A minibinder against a Magnetococcales carrier domain-containing protein

The target was a carrier domain-containing protein from a Magnetococcales bacterium.

Target sequence: MGSQILNILVHEIHTIIGKGTVDIVPESVLMDIPNWDSITHMQVITRTEEVFNIRFSIEELMAIATVDALVKAIKSKTSSSASDR

Starting binder: PSFVERSVREVREMRKKIVELRREVREAEEAGEEVPPALEEELDNARFELIFYVFSKMLRLARAGDEEGLEEFVEGLYEIAREQ

Modelled complex:
């Protein structure tokens, strides 16, 4: 489950910033990715919200600093949506 | 214009500079030229400037307890992201 989310995220990030720029792993710090800026960040957030059909709160946005943090935020929001069904 | 409106406007201008610098890098690469180290440094400085600018604005709004201003600022960032 987590590795499927990670694979999707890596694909979407490469689509936005260009393939083959760097290896993206859970420990990757988002702002250290080459050519990352605050608008790139929001582009990735927007795409993530679309792909996973979720909406991040401002508090969640402020806490997402690594790829792993983004994966955890996605898991949290998709799990709560499915928890009762 | 309000503080948030001015801040979003500045973010848009800083992003335009980054996009222009990225275009210069792409043009050099497509021409088969070495990308000047100074151009790479300018791009890196510009992107960190934008990162810290956005962080400082969000921090200021959050510390002031201005939830509406923070929501408006973040919505401004979403808007800029969608323009690309």
């Amino acid at each position: 489950m987590g590795s499927q989310i990670l694979n999707i995220l890596v694909h979407e990030i490469h689509t936005i910033i260009g393939k083959g720029t760097v290896d993206i792993v859970p420990e990757s710090v988002l702002m250290d990715i080459p050519n990352w800026d605050s608008i790139t960040h929001m582009q990735v957030i927007t795409r993530t919200e679309e792909v996973f059909n979720i909406r991040f709160s401002i508090e969640e946005l402020m806490a997402i600093a690594t790829v792993d943090a983004l994966v955890k935020a996605i898991k949290s929001k998709t799990s709560s949506s499915a928890s009762d069904r | 214009p309000s503080f948030v409106e001015r801040s979003v406007r500045e973010v848009r201008e800083m992003r335009k500079k980054i996009v222009e610098l990225r275009r210069e890098v792409r043009e050099a690469e497509e021409a088969g030229e070495e990308v000047p180290p100074a151009l790479e440094e300018e791009l890196d400085n510009a992107r960190f400037e934008l990162i810290f600018y956005v962080f400082s604005k969000m921090l200021r709004l959050a510390r002031a307890g201005d939830e509406e201003g923070l929501e408006e600022f973040v919505e401004g960032l979403y808007e800029i992201a969608r323009e690309q």

All structures and binding outcomes here are computed predictions, with no measured affinity behind them.

The first mutant, V11M with R22L, was strongly disfavored by the calculation relative to the starting binder, the initial reference. In the binder's first helix, Val11 had rested against target Ile39, while Arg22 had hydrogen-bonded to the backbone of target Asn35 and formed a salt bridge with Asp37. Leucine can make neither bond, and methionine needs more room than valine. No reliable pose emerged, and neither swap could be singled out.

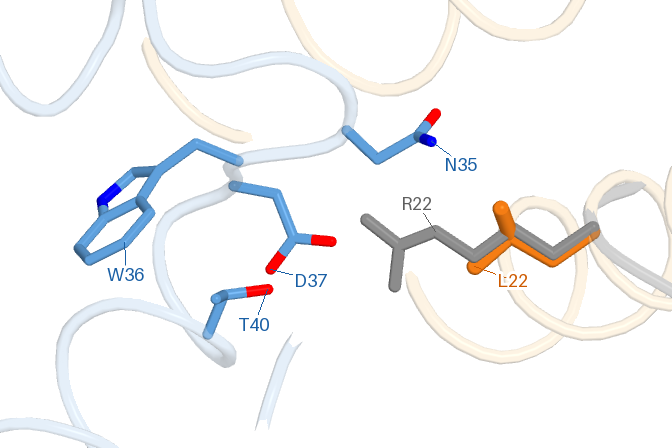
R22L overlaid on the earlier pose near target Asn35, Trp36 and Asp37, with the old side chain gray, the new one orange and target residues blue. Dashes in these pictures mark polar contacts in a single prediction; the text follows the consensus of the predictions, so the two can differ.

L43I with L77G underperformed in silico. Binder Leu43, in the second helix, had grazed target Asn35, and Leu77, in the third, had brushed target Ile39 and Met42. Neither replacement kept a steady contact, and the binder docked differently. Glycine removes nonpolar surface and tends to loosen a helix, which may have contributed.

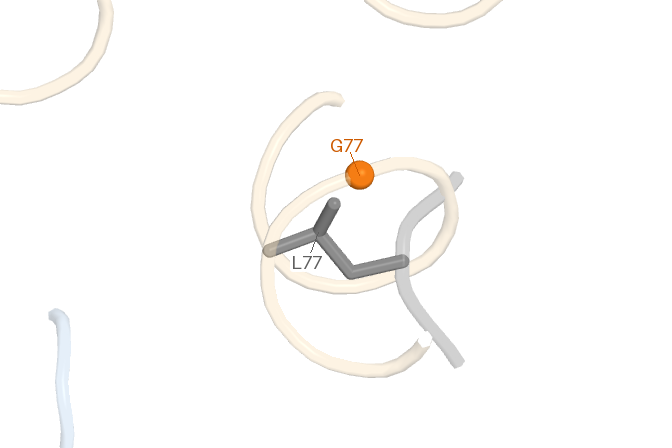
L77G, with the old binder overlaid on the new pose and no target residue near enough to draw.

The single swap Y78K gave a predicted gain and became the reference. In the third helix, Tyr78 had lain against target Met42, Ile45, Glu49 and Leu61, hydrogen-bonding to Glu49. Lysine lay along Met42 and Thr46 and formed a salt bridge with Glu49, while binder Leu77 settled against target Ile39. The charge pair plausibly helped in this setting, despite the like charge of target Arg55 nearby.

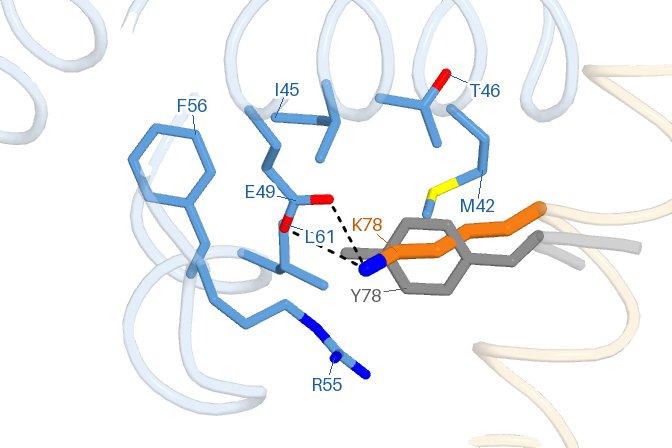
Y78K among target Met42, Ile45, Thr46, Glu49, Arg55 and Leu61.

Combining R15K, E75L and L77K produced a large predicted loss. Binder Arg15 had paired with target Asp37 and touched Ile39, Glu75 had skirted target Arg55, and Leu77 had leaned on target Ile39 and Met42. The mutant had no dependable pose. A charged lysine facing those nonpolar side chains was one possible cause, though it was not tested alone.

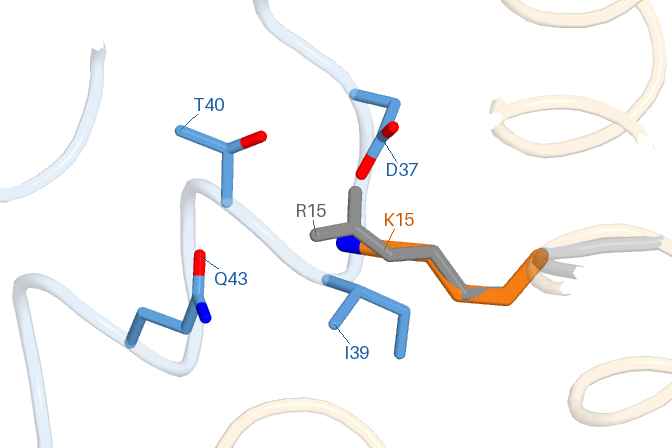
R15K overlaid on the earlier pose, beside target Asp37, Ile39, Thr40 and Gln43.

I51Q with V74L was far inferior by the score. In the second helix, Ile51 had contacted target Met31 and Asp37, whereas glutamine kept only Met31. Leu74 met target Ile58, as valine had. Elsewhere, binder Ile18 stopped touching target Asp37 and Arg47 stopped touching Asn35, although Arg15 moved against Asp37 and Phe55 reached Met62. A polar amide at a nonpolar site, or the bulkier leucine, may have disturbed the fit.

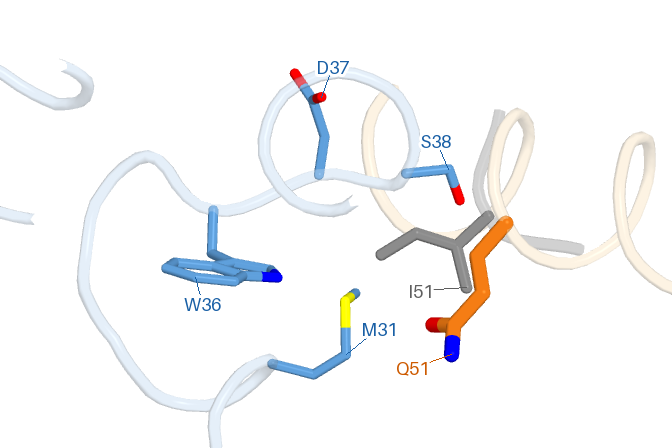
I51Q beside target Met31, Trp36, Asp37 and Ser38.

R15K paired with L43H outperformed the reference in silico and replaced it. Lys15 preserved the salt bridge to target Asp37 and the contact with Ile39, and also lay snugly against Asp37. His43, like leucine, only skimmed target Asn35. Binder Gln84 gained a contact with target Ile39, while Arg22 lost its bond to the Asn35 backbone and its salt bridge with Asp37. The credit could not be divided, but lysine was evidently acceptable at position 15.

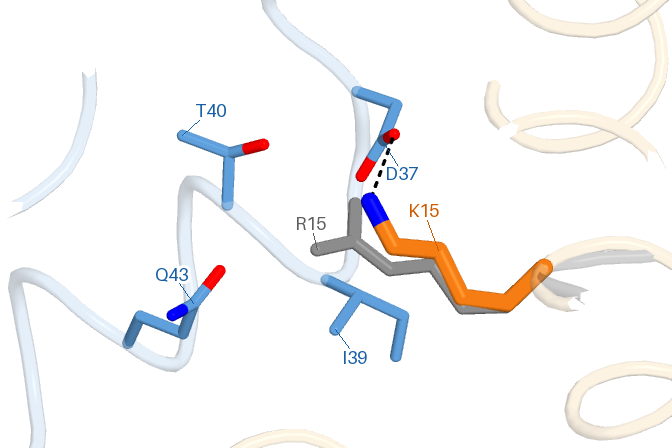
R15K next to target Asp37, Ile39, Thr40 and Gln43.

The mutant bearing A28Y, S56A and K78Y was expected to reduce affinity sharply. Binder positions 28 and 56 had no steady target contact before or after. Tyr78 traded lysine's salt bridge with target Glu49 for a hydrogen bond, and spread across Met42, Ile45, Glu49, Arg55 and Leu61. These contacts did not account for so large a loss, and an indirect effect of the other swaps remained possible.

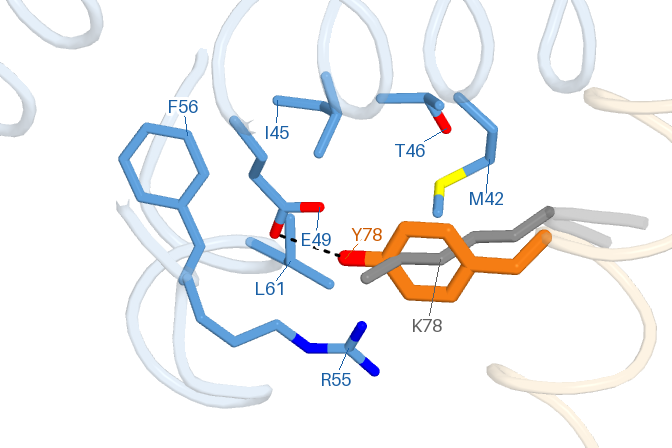
K78Y among target Met42, Ile45, Glu49, Arg55 and Leu61.

K17R left the prediction essentially unchanged and was not kept. It conserved a positive charge in the first helix, where neither side chain engaged the target.

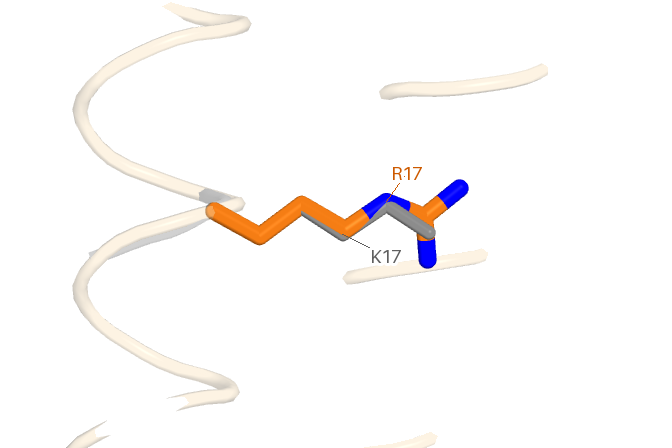
K17R, with no target residue close enough to show.

N45D with I51F was about level with the reference by the score and was set aside. Binder position 45 stayed clear of the target. Phe51 held target Met31 but not Asp37, just as glutamine had, so losing that contact was not necessarily costly. Binder Arg47 and Phe48 gained contacts with target Met31, and Leu50 with Ser38, while Glu71 left Ile58 and Lys78 left Thr46. A nonpolar ring seemed tolerable opposite the methionine.

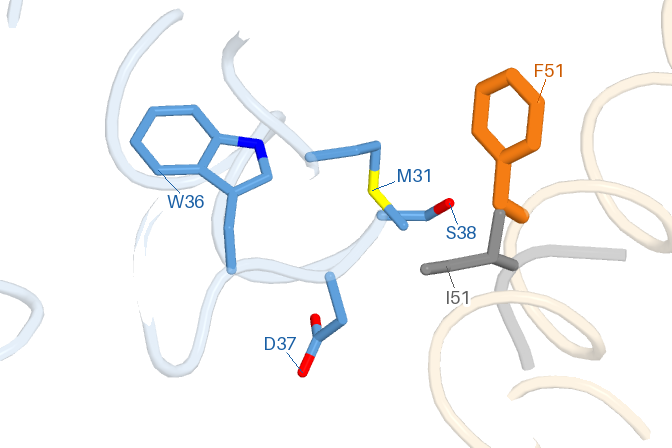
I51F beside target Met31, Trp36, Asp37 and Ser38.

The calculation was indifferent to E40V, which was dropped. The swap removed a negative charge from the second helix, at a position with no lasting target contact.

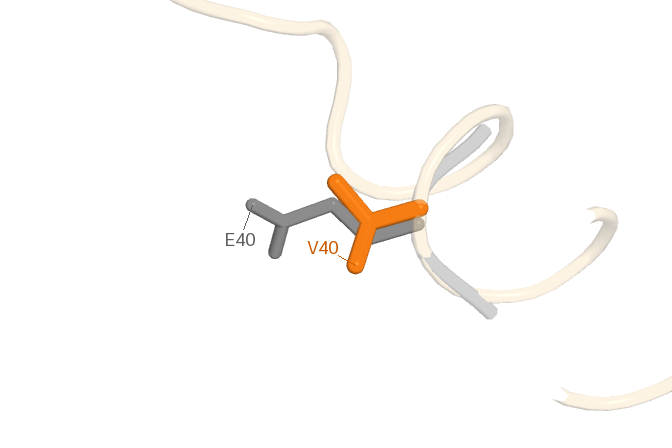
E40V, with no target residue within drawing distance.

S2N, F55A and K78Y together gave a predicted loss. Binder position 2, in a loop, and position 55, in the second helix, lacked steady target contacts in both designs. Tyr78 again replaced the salt bridge to target Glu49 with a hydrogen bond, and touched Met42, Ile45 and Arg55, though not Leu61. The responsible swap was not isolated.

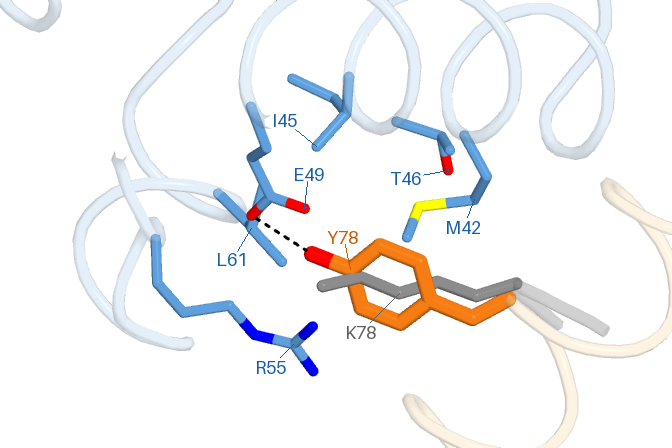
K78Y near target Met42, Ile45, Glu49, Arg55 and Leu61.

F55A, L59A and K78Y together were favored by the calculation, and this mutant became the reference. Neither binder position 55 nor 59 held the target steadily, before or after. Tyr78 gave up lysine's salt bridge and Thr46 contact, but covered target Met42, Ile45, Glu49 and Leu61 and hydrogen-bonded to Glu49. The preceding mutant differed only in having S2N and lacking L59A, so those positions separated loss from gain. Trimming the second helix may have let the binder seat differently, but the contacts did not establish this. Tyrosine's merit at position 78 apparently depended on the rest of the binder.

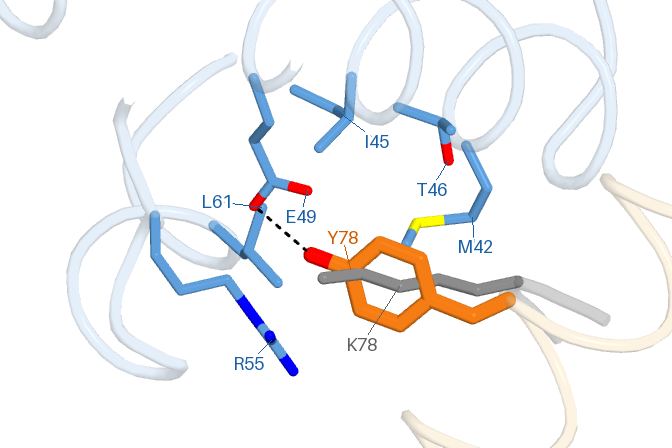
K78Y against target Met42, Ile45, Glu49 and Leu61.

E40V, R63K and E67R brought neither a predicted gain nor a loss, and the reference stood. Binder positions 40 and 63 remained out of contact. In the third helix, Glu67 had lacked a target partner, and arginine there formed a salt bridge with target Glu59, to no evident benefit.

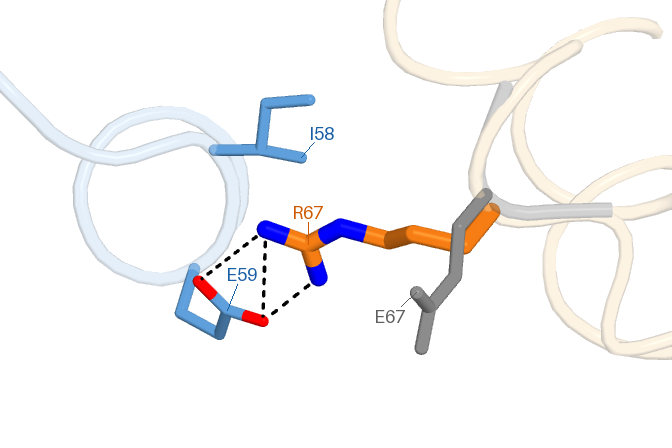
E67R near target Ile58 and Glu59.

A31R performed much like the reference in silico and was not retained. Neither alanine nor the long, charged arginine engaged the target from this part of the first helix.

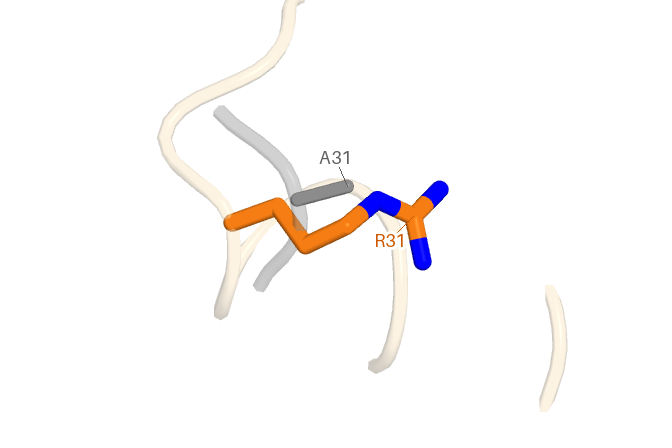
A31R, with the old binder overlaid on the new pose and no target residue in range.

The combination of M14K, S56K and A81G was heavily disfavored by the calculation. Binder positions 14 and 56 had no steady target contact either way. Ala81 had nestled against target Met42 and Gln43, whereas glycine offered only a backbone hydrogen bond to Gln43. Binder Tyr78 lost its hold on target Glu49 and Gln84 left Ile39, although Leu77 gained contact with Ile39. Removing the methyl group may have unsettled this end of the third helix, but the new lysines could also have strained the fold.

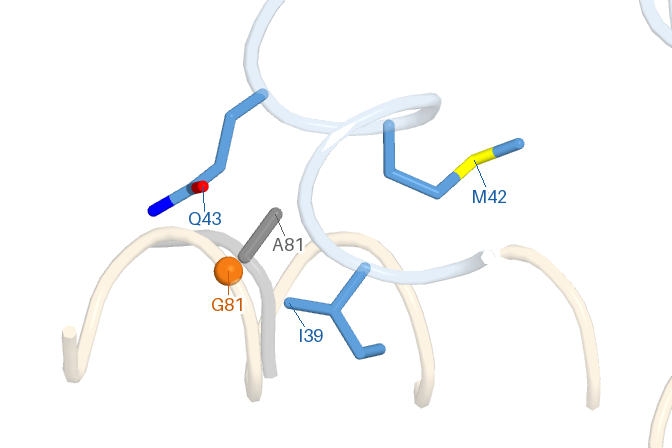
A81G beside target Ile39, Met42 and Gln43.

E67R alone was not expected to alter affinity appreciably and was not adopted. Unlike the glutamate, Arg67 reached the target, lying against Ile58 and pairing with Glu59. Water competes for exposed charges, which may explain why this bridge added little.

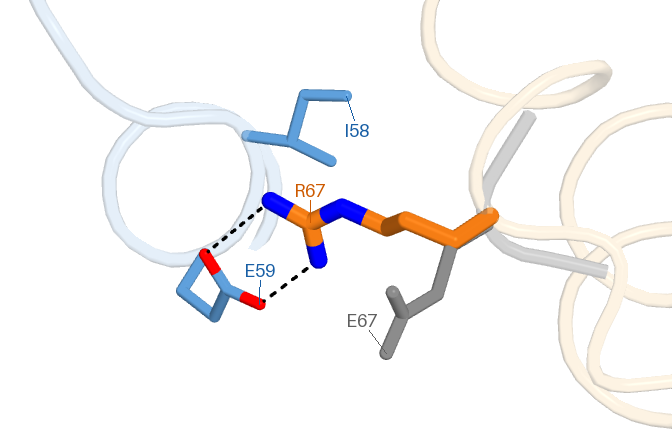
E67R beside target Ile58 and Glu59.

S56A was also neutral by the score, leaving the reference in place. Neither residue made steady contact with the target. This suggested, albeit in a different background, that S56A had not driven the loss seen with A28Y and K78Y.

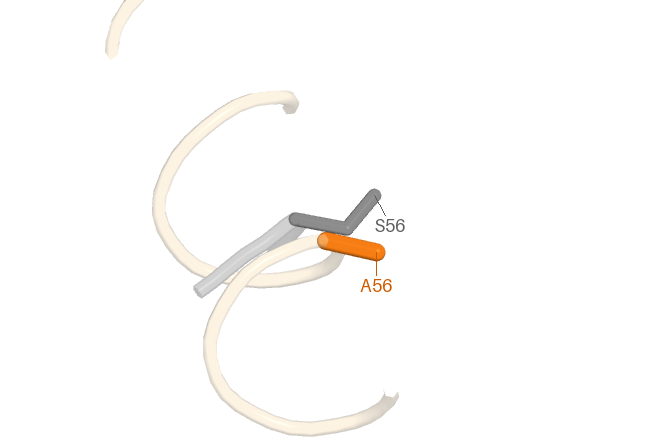
S56A, with no target residue near enough to appear.

The best design overall carried R15K, L43H, F55A and L59A, with position 78 back to tyrosine. It was far superior to the starting binder by the score, and its interface was modelled with confidence.

Final binder: PSFVERSVREVREMKKKIVELRREVREAEEAGEEVPPALEEEHDNARFELIFYVASKMARLARAGDEEGLEEFVEGLYEIAREQ

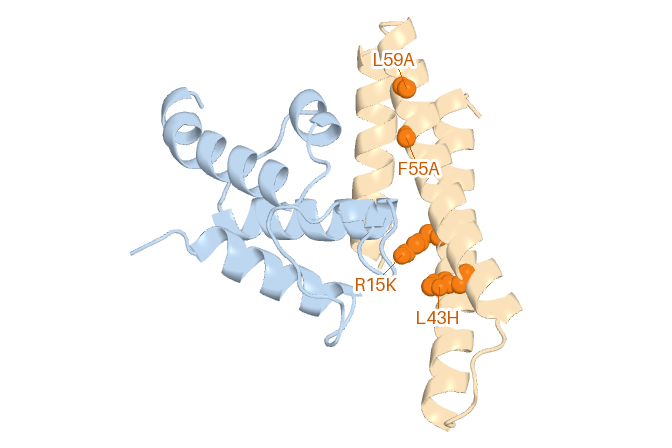
The final complex, with the target pale blue, the binder pale orange and side chains that differ from the start as orange spheres.

The predictions favored a largely nonpolar face with polar anchors. Around target Asp37, binder position 15 supplied a positive charge, lysine in the best design, flanked by Ile18 and Leu50. Arg22 hydrogen-bonded to target Asn35, and Arg47 to the Trp36 backbone. Binder Val11, Ile80 and Gln84 covered target Ile39, and Leu77 and Ala81 met Met42. Binder Leu70, Glu71 and Val74 lay against target Ile58, and Met58 against target Met62, though many of these supporting positions were never varied. Position 51 suited a nonpolar side chain facing target Met31. Position 78 bonded to target Glu49 as either lysine or tyrosine, depending on context, and tyrosine did best alongside Ala55 and Ala59.

The calculation disfavored mutants containing glycine at binder position 77 or 81, lysine at 77, glutamine at 51 with leucine at 74, or methionine at 11 with leucine at 22. These warnings all came from combined swaps. An added salt bridge to target Glu59 and single swaps away from the interface offered no predicted advantage.